The target is an OmpR-family response regulator from Streptomyces, possibly only one domain of it. Proteins of this family are the output half of two-component systems, which turn a sensed signal into a change in gene expression.

Target sequence: MLVVGDLALDEENRRARRGGVWIRLTATEFELLRFLMRNPGRVLSKAQILDRVWNYDVSRRVNLVEIYISYVRRKIDTGGEPLIHTRRGAGYVFKPGESVIPAFRSPKADEGPDTD

The binder is a 94-residue minibinder. Starting design: SEEEALKLFLKEAEKIVTAMKKAFKEFLKSSKKDRKKAKEVFRKMKRAKEARLVLVARYVSFAKKSPKLFNAMYDIDKFLEDKLDFAERYLKNQ

Structure prediction before any mutation:
């Protein structure tokens, strides 16, 4: 299993575990989360994520990245502190323990894609 | 409008969902008897998943402000991924 912070990723079954709770992931969500977790602390641009996760250059649609980040956040953030952080203008980073408390986003049930 | 975008998305997505339902039934019928045919049908299922990505990209800007459209996109993705995951695991375990 790939483990970063309090999140573990089961690559065989395309699911994550956090706080003793299993989280099912679609194939795309799994690939996105895995890419972020393999690069902890590193800011990954939307273009880098698109190229790595979607395996093709279909019109460079970086806006797909925004919606899938939102899907993943909805699933993993209910188990604890936020793990995926937006770096405005630069991309996204997986970084456990980083605090964003004053401006923290509402629960995923009431949100659409990350509009950062 | 966001309501118009949802209506159009669902209309287009219906074609993809219908194609996946048909392909999955065909996969189930062939998977026990003809592994070559089952693999061919699995490729059809993967094409439906690819078509969904194009559709999502077209409407994603509306999803930022529309929880209903956002959730509809997720529901379609989950349906397609569940069928693909089942078929992939079946073929891998043979």

The site on the target is mixed. Leu64, Ile67, Tyr68 and Tyr71 line a helix and offer greasy and aromatic surface, with Trp54 on a nearby loop. Around them sit the positive charges of Arg14, Arg24, Arg61, Arg74 and Lys75, the negative charges of Glu29 and Glu66, and a polar patch at Thr26 and Thr28. The binder meets this surface with its helices 2 and 3.

Nothing here is measured: the structures are computed, and each change in binding reflects how a structure prediction model scores that variant's interface. Each variant is compared with the working design, which changes only when a variant is predicted to beat it.

What happens if helix 3 takes two swaps, Tyr74Glu and Lys78Asp? The pair is predicted to weaken binding, so the starting design stands. Tyr74 lies against the target's Tyr71 and Lys75, bonds to Lys75, and makes a backbone hydrogen bond to Tyr71. Lys78 sits near the target's Arg24, a like charge. The variant has no reliable predicted pose, so its new contacts are unknown. Losing the aromatic ring at 74 may be costly, but the two swaps cannot be separated.

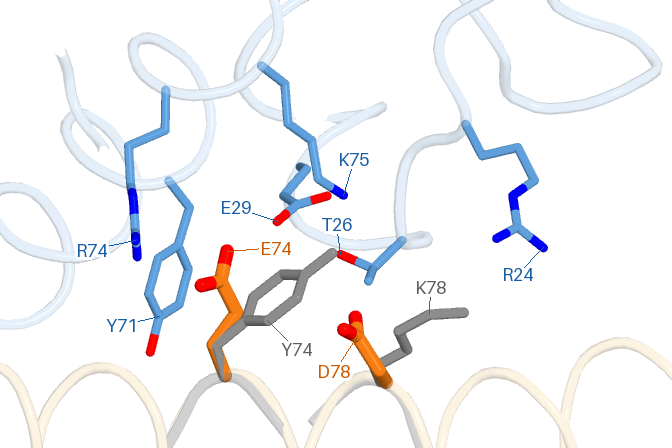
Tyr74Glu and Lys78Asp, laid onto the earlier design's pose, with the old side chains gray, the new ones orange and the target's residues, including Arg24, Tyr71 and Lys75, blue. Here and below, any dashes link polar atoms that lie close in one sampled model; the discussion ignores those that don't recur across predictions.

What does Glu81Ala do, further along helix 3? The predicted effect is negative, and the swap is not kept. Glu81 rests on the target's Thr26 in the working design. The model gives the variant no trustworthy pose, so the loss cannot be traced contact by contact. A likely reason is that alanine is small and has no polar group to offer a polar patch.

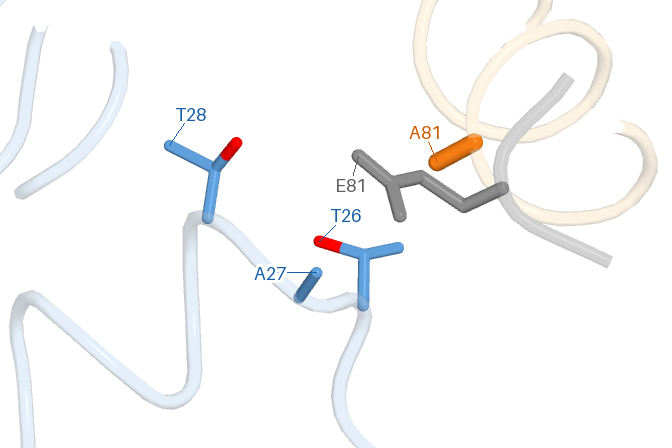
Glu81Ala, with the target's Thr26, Ala27 and Thr28.

How does the design respond to Ala57Arg on helix 2 together with Glu81Tyr on helix 3? Binding is predicted to weaken, and neither swap is carried forward. Ala57 nestles against the target's Arg61 and Leu64, while Glu81 touches Thr26. Again the variant's pose is too uncertain to read. Arginine brings bulk and a positive charge close to the target's own Arg61, which may be part of the problem, though tyrosine at 81 could contribute just as well.

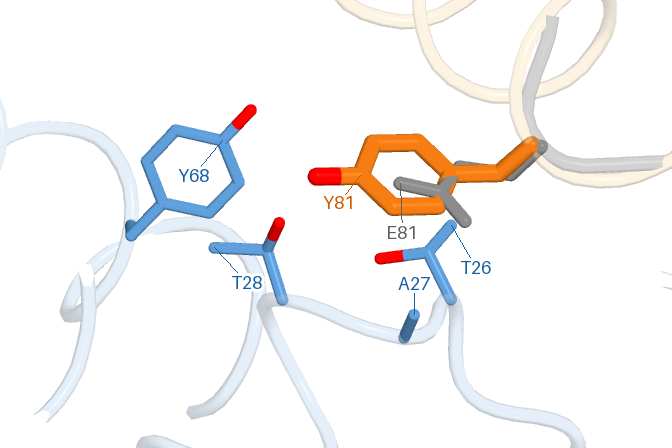
Glu81Tyr, laid onto the earlier design's pose, with the target's Thr26, Ala27, Thr28 and Tyr68.

What follows from pairing Lys64Ser, on helix 2, with Phe70Tyr, on helix 3? This variant is predicted to weaken binding, and the working design is unchanged. Lys64 forms a salt bridge with the target's Glu66, and Phe70 covers Ile67, Ser70, Tyr71 and Arg74. No dependable pose shows what replaces these contacts. Serine carries no charge, so it cannot keep the salt bridge; whether the tyrosine helps or hurts is hidden by the pairing.

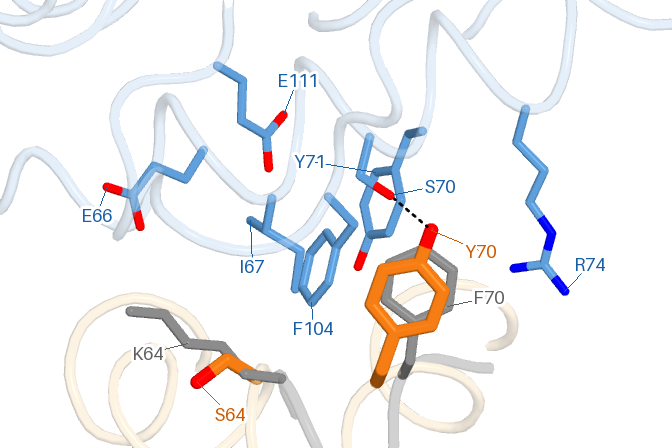
Lys64Ser and Phe70Tyr, with target residues including Glu66, Ile67, Ser70, Tyr71 and Arg74.

And Phe70Tyr on its own? It is predicted to strengthen binding, and it joins the working design. Tyr70 gains a hydrogen bond to the target's Ser70 and lies against Tyr71, Arg74, Ser106 and Pro107, though contact with Ile67 drops out. Elsewhere, the binder's Lys64 now touches the target's Phe104, and the binder's Pro67 meets Pro107. Tyrosine probably suits this spot because it keeps the ring and adds a polar hydroxyl. By comparison, the earlier pair's loss points to Lys64Ser.

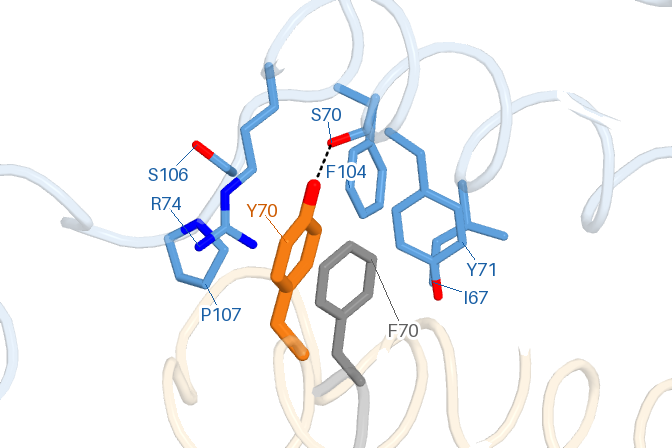
Phe70Tyr, with target residues including Ile67, Ser70, Tyr71, Arg74 and Pro107.

Does Ser66Thr, in the loop between helices 2 and 3, change anything? The predicted effect is about neutral, so the swap is left out. Ser66 only grazes the target's Pro107, and Thr66 holds no lasting contact. The pose shifts: the binder's Tyr70 now lies against the target's Ser70, but Lys49 loses its hydrogen bond to Thr28, Lys64 leaves Phe104 and Pro67 leaves Pro107. Why these losses cost so little is not clear from the contacts.

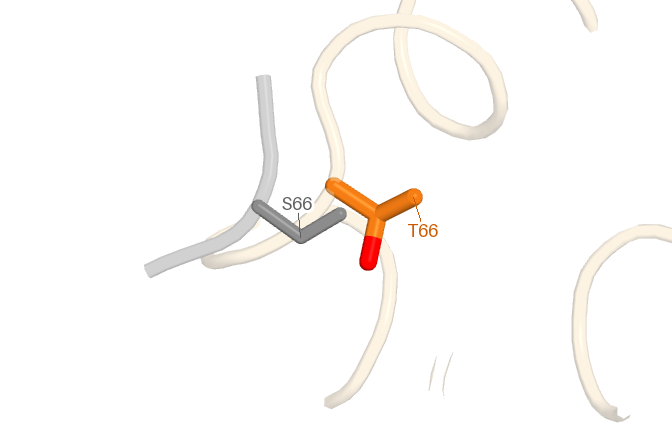
Ser66Thr, with no target residue close enough to be drawn.

What comes of Val56Leu on helix 2 with Glu81Asp on helix 3? Together they are predicted to strengthen binding, and both are carried forward. Val56 rests on the target's Leu64 and Ile67; Leu56 makes only light contact with Leu64 and Tyr68. Glu81 touches Thr26 and Thr28 and bonds to Thr28. Asp81 bonds to both threonines and to the backbone of Ala27 and Thr28, still resting on Thr26. The binder's Ala57 also gains contact with Leu64 and Tyr70 with Ser70, while the contacts of Lys49 with Thr28, Lys64 with Phe104 and Pro67 with Pro107 disappear. The richer bonding at 81 is a plausible source of the gain, but the pair is not separated.

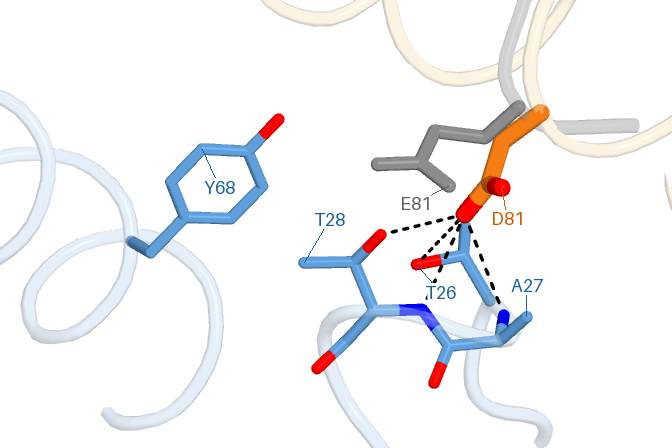
Glu81Asp, with the target's Thr26, Ala27, Thr28 and Tyr68.

Can helix 2 take two larger side chains side by side, Leu56Tyr and Ala57Leu? Binding is predicted to weaken greatly, and the working design stays put. Leu56 has only light contact with the target's Leu64 and Tyr68. Ala57 lies on Leu64, and its backbone hydrogen-bonds to Asn63. The variant's pose cannot be trusted, so no new contacts can be named. Added bulk is the likely trouble, though which residue causes it remains open.

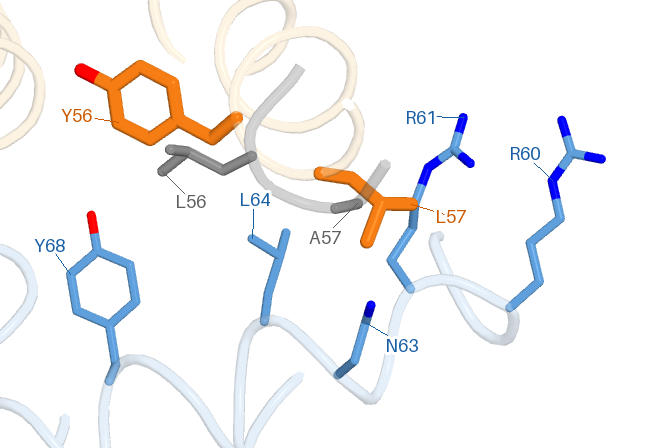
Leu56Tyr and Ala57Leu, with target residues including Arg61, Asn63, Leu64 and Tyr68.

What if Arg52Glu on helix 2 is joined by Asp77Thr on helix 3? The predicted effect is roughly nil, and neither swap is adopted. Arg52 and Asp77 both hydrogen-bond to the target's Tyr68. Glu52 finds no stable partner, and Thr77 keeps only its packing against Tyr68. The binder's Lys49 picks up a bond to that tyrosine, while Asp81 gives up its bonds to Thr26 and to the backbone of Ala27 and Thr28. The new lysine bond may offset part of the loss; the contacts settle no more than that.

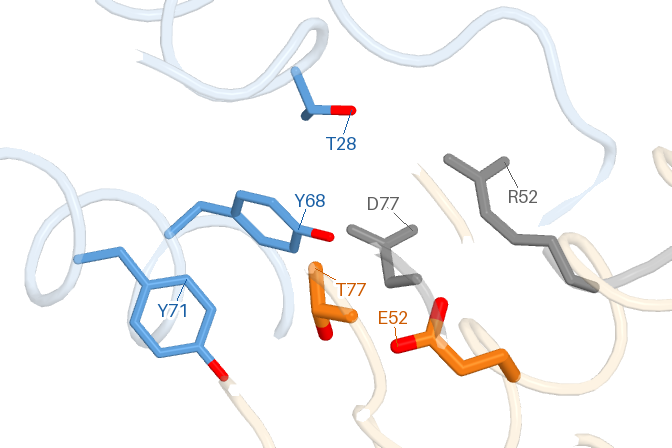
Arg52Glu and Asp77Thr, with the target's Thr28, Tyr68 and Tyr71.

How does the design fare with Leu53Ile on helix 2 and Asp81Ser on helix 3? This variant is predicted to weaken binding by a large margin, and it is set aside. Leu53 lies against the target's Trp54 and Tyr56; Ile53 meets Leu64 instead. Asp81's hydrogen bonds to Thr26, Thr28 and the backbone of Ala27 and Thr28 all vanish, leaving Ser81 only touching Thr26. A new salt bridge from the binder's Glu88 to Arg14 does not make up for this. Serine's lack of charge may matter, but the isoleucine changes too.

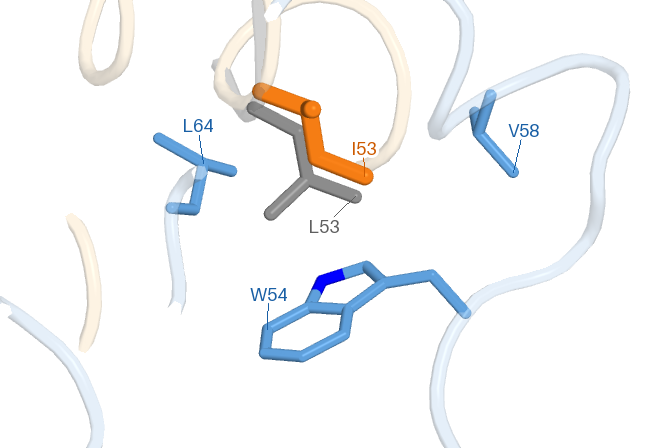
Leu53Ile, with the old binder laid onto the new pose and the target's Trp54, Val58 and Leu64.

What is the result of Val54Ala on helix 2 plus Asp81Glu on helix 3? Predicted binding is about the same, so the working design keeps Val54 and Asp81. Val54 scarcely reaches the target's Arg61, and Ala54 has no stable contact. Glu81 still bonds to Thr26, Thr28 and the backbone of Thr28, losing only the bond to the backbone of Ala27. Keeping the negative charge at 81 probably helps explain the small effect.

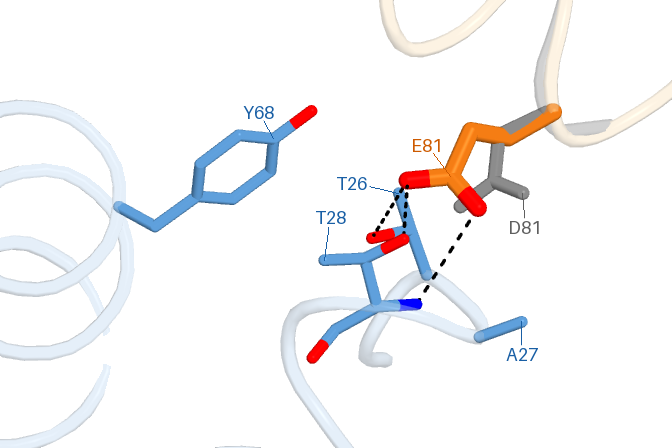
Asp81Glu, with the target's Thr26, Ala27, Thr28 and Tyr68.

What if Leu53Ile comes instead with Asp77Ala, on helix 3? The two are predicted to leave binding essentially unchanged, and they are not kept. Ile53 holds on to the target's Trp54 and Tyr56 and adds Leu64. Asp77 loses its hydrogen bond to Tyr68, and Ala77 just brushes that residue. Leu56 gains contact with Leu64, Tyr70 gains a backbone bond to Tyr71, and Asp81 loses its bond to the backbone of Ala27. With isoleucine tolerated here, the large loss seen with Ser81 looks more likely to come from the serine.

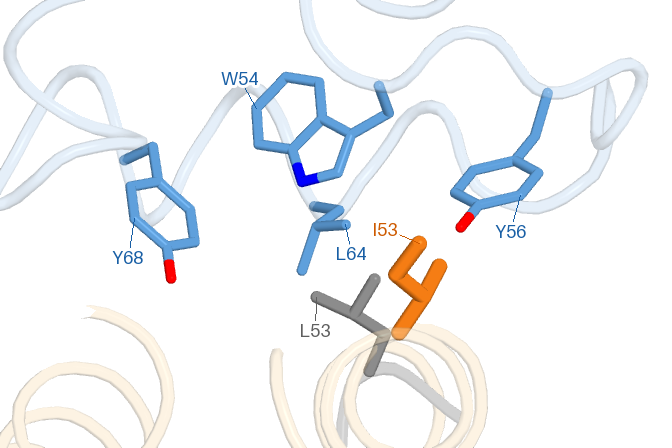
Leu53Ile, with the target's Trp54, Tyr56, Leu64 and Tyr68.

Does Val54Asp, on helix 2, alter the balance? The change is predicted to be neutral, and Val54 stays. In place of valine's faint contact, Asp54 forms a salt bridge with the target's Arg61, as opposite charges can. Arg52 also gains a hydrogen bond to Thr28, while Asp81 loses its bond to the backbone of Ala27. The contacts do not explain why the added salt bridge brings no predicted benefit.

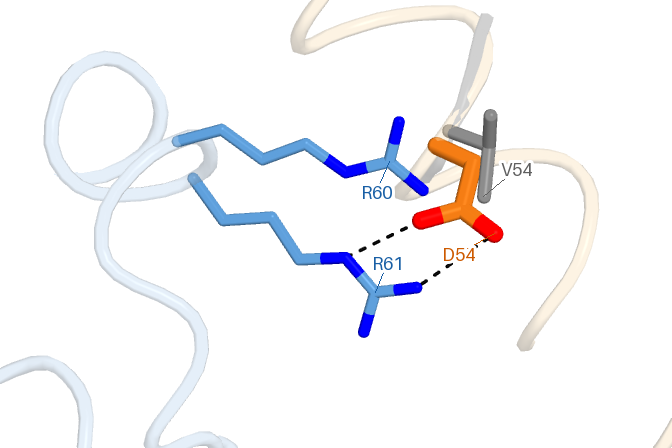
Val54Asp, with the target's Arg60 and Arg61.

What does the single swap Ala57Val do on helix 2? It is predicted to weaken binding greatly, and Ala57 remains. That alanine rests on the target's Leu64, with its backbone bonded to Asn63. The variant has no pose firm enough to interpret. Valine is only modestly larger and just as greasy, so the likeliest reason is that this position has little room for extra size.

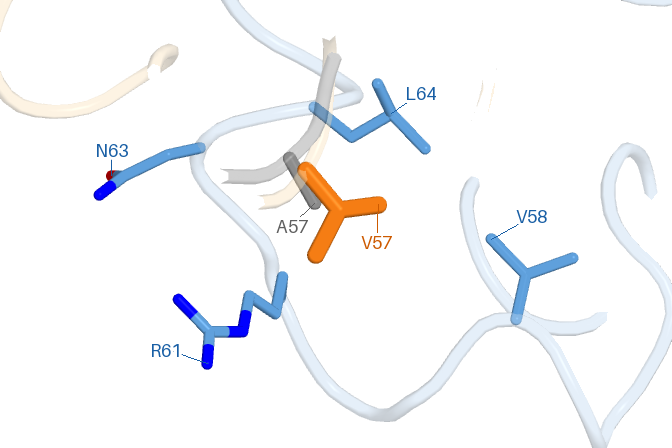
Ala57Val, with the target's Val58, Arg61, Asn63 and Leu64.

And Tyr70Phe with Asp81Glu, both on helix 3? Binding is predicted to weaken by a wide margin, and the working design is kept. Phe70 still covers the target's Ile67, Ser70, Tyr71 and Arg74 but loses the hydrogen bond to Ser70. Glu81 bonds to Thr28, its backbone and Tyr68, while the bonds to Thr26 and the backbone of Ala27 go. Since Asp81Glu is nearly neutral alongside Val54Ala, the lost hydroxyl at 70 is the stronger suspect, though not an isolated one.

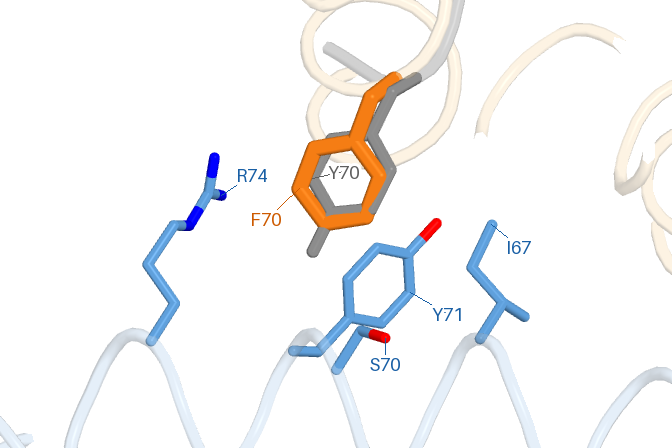
Tyr70Phe, with the target's Ile67, Ser70, Tyr71 and Arg74.

What about Val60Ala on helix 2 with Asn71Asp on helix 3? The predicted effect is negative, and neither swap is retained. Val60 touches the target's Asn63 and Ile67; Ala60 reaches only Asn63. At 71, a hydrogen bond to Arg74 becomes a salt bridge. Glu88 gains a salt bridge with Arg14, and Asp81 loses its bond to Thr28. Reduced greasy contact at 60 may outweigh the new charge pairing, but the swaps are not separated.

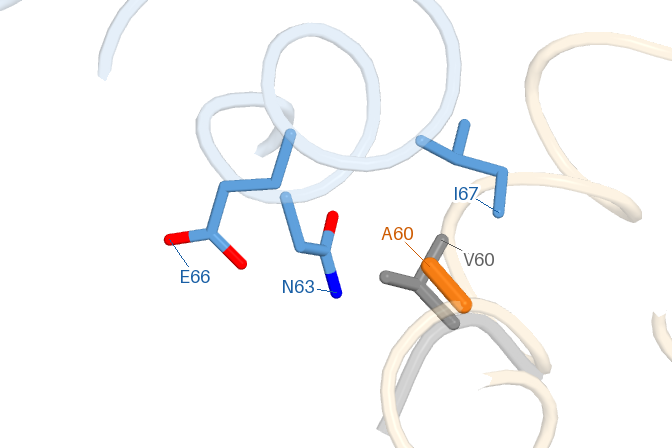
Val60Ala, with the target's Asn63, Glu66 and Ile67.

How do Leu53Phe on helix 2 and Lys78Glu on helix 3 perform together? They are predicted to strengthen binding, and both enter the working design. Leu53 lies against the target's Trp54 and Tyr56; Phe53 covers Thr28, Trp54, Leu64 and Tyr68. Lys78 touches Thr26, whereas Glu78 forms a salt bridge with Lys75, despite sitting near the like-charged Glu29. The pose shifts. Arg52 gains a bond to Thr28 and Glu88 a salt bridge with Arg14, but Asp77 now lies near Glu29, Tyr74 loses its bond to Lys75, and Asp81 loses those to Thr26 and the backbone of Thr28. The larger aromatic surface and the new charge pairing both plausibly help, in unknown shares.

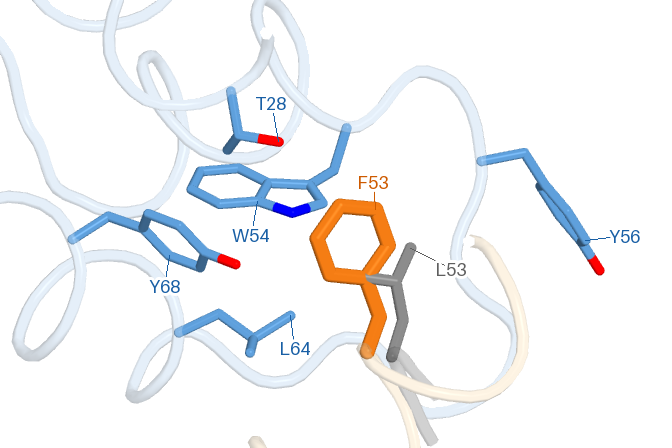
Leu53Phe, with the target's Thr28, Trp54, Tyr56, Leu64 and Tyr68.

Can glutamine stand in at position 81, as Asp81Gln? The swap is predicted to weaken binding, so Asp81 stays. The listed contacts do not explain it: both side chains rest on the target's Thr26 and hydrogen-bond to the backbone of Ala27. What differs is charge. Glutamine is neutral, and losing the negative charge may matter on a surface this rich in arginine.

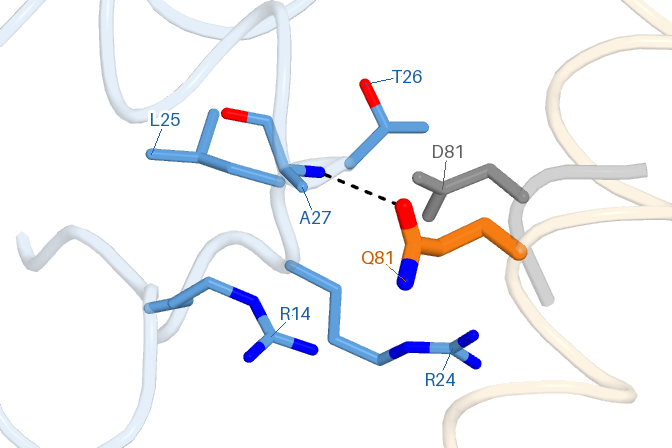
Asp81Gln, with target residues including Arg14, Arg24, Thr26 and Ala27.

What happens when Ala57Val, on helix 2, is paired with Asn71Asp, on helix 3? Binding is predicted to weaken greatly, and the working design holds. Ala57 lies on the target's Arg61 and Leu64 and bonds through its backbone to Asn63. Val57 loses that bond and only skims Ser59, Arg61 and Leu64, while Phe53 loses contact with Thr28 and Tyr68. Asp71 does form a salt bridge with Arg74. Ala57Val alone is also strongly negative, so extra size at 57 probably accounts for much of the loss.

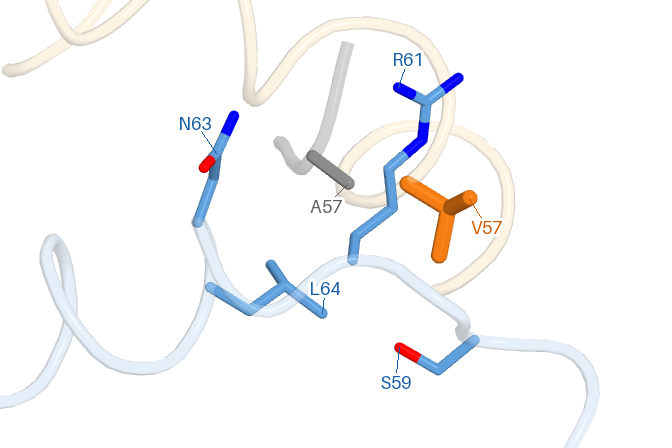
Ala57Val, with the target's Ser59, Arg61, Asn63 and Leu64.

Which design is best overall? It is the one carrying Leu53Phe, Val56Leu, Phe70Tyr, Lys78Glu and Glu81Asp, predicted to bind far more strongly than the starting design, with a confidently modelled interface.

Final design: SEEEALKLFLKEAEKIVTAMKKAFKEFLKSSKKDRKKAKEVFRKMKRAKEARFVLLARYVSFAKKSPKLYNAMYDIDEFLDDKLDFAERYLKNQ

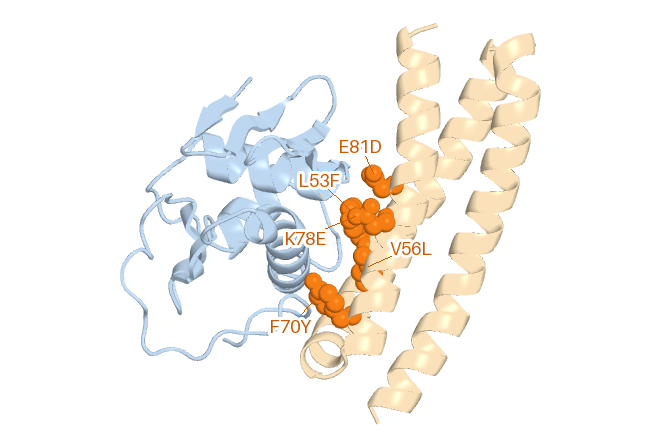
The whole final complex, with the target pale blue, the binder pale orange and the side chains that differ from the start shown as orange spheres.

What, then, does this target want from a binder? The predictions favor a greasy and aromatic core, ringed by charges that oppose the target's own. On helix 2, position 53 suits a large aromatic side chain against Trp54, Leu64 and Tyr68, though phenylalanine is tested only alongside Lys78Glu. Position 57 needs to stay small: valine alone is strongly unfavorable, and the variants with leucine or arginine there also lose. Val60 is worth keeping for Ile67, and Lys64 for its salt bridge with Glu66.

On helix 3, position 70 favors tyrosine, a ring with a hydroxyl that can bond to Ser70. Position 81 favors a short, negatively charged side chain beside Thr26 and Ala27. Glutamate is a near match in one pairing, while the uncharged alanine and glutamine weaken predicted binding, as do the pairs containing serine or tyrosine. Tyr74 looks worth keeping against Tyr71 and Lys75. A negative charge at 78 can pair with Lys75, and Asp85 and Glu88 already pair with Arg14, though neither of those two is varied.

Positions 54 and 66 look forgiving, as do 52 and 77 within the pairs tried. What to avoid is bulk at 57, loss of charge at 81, and trust in any single new contact: the added salt bridges at 54 and 71 bring no predicted gain.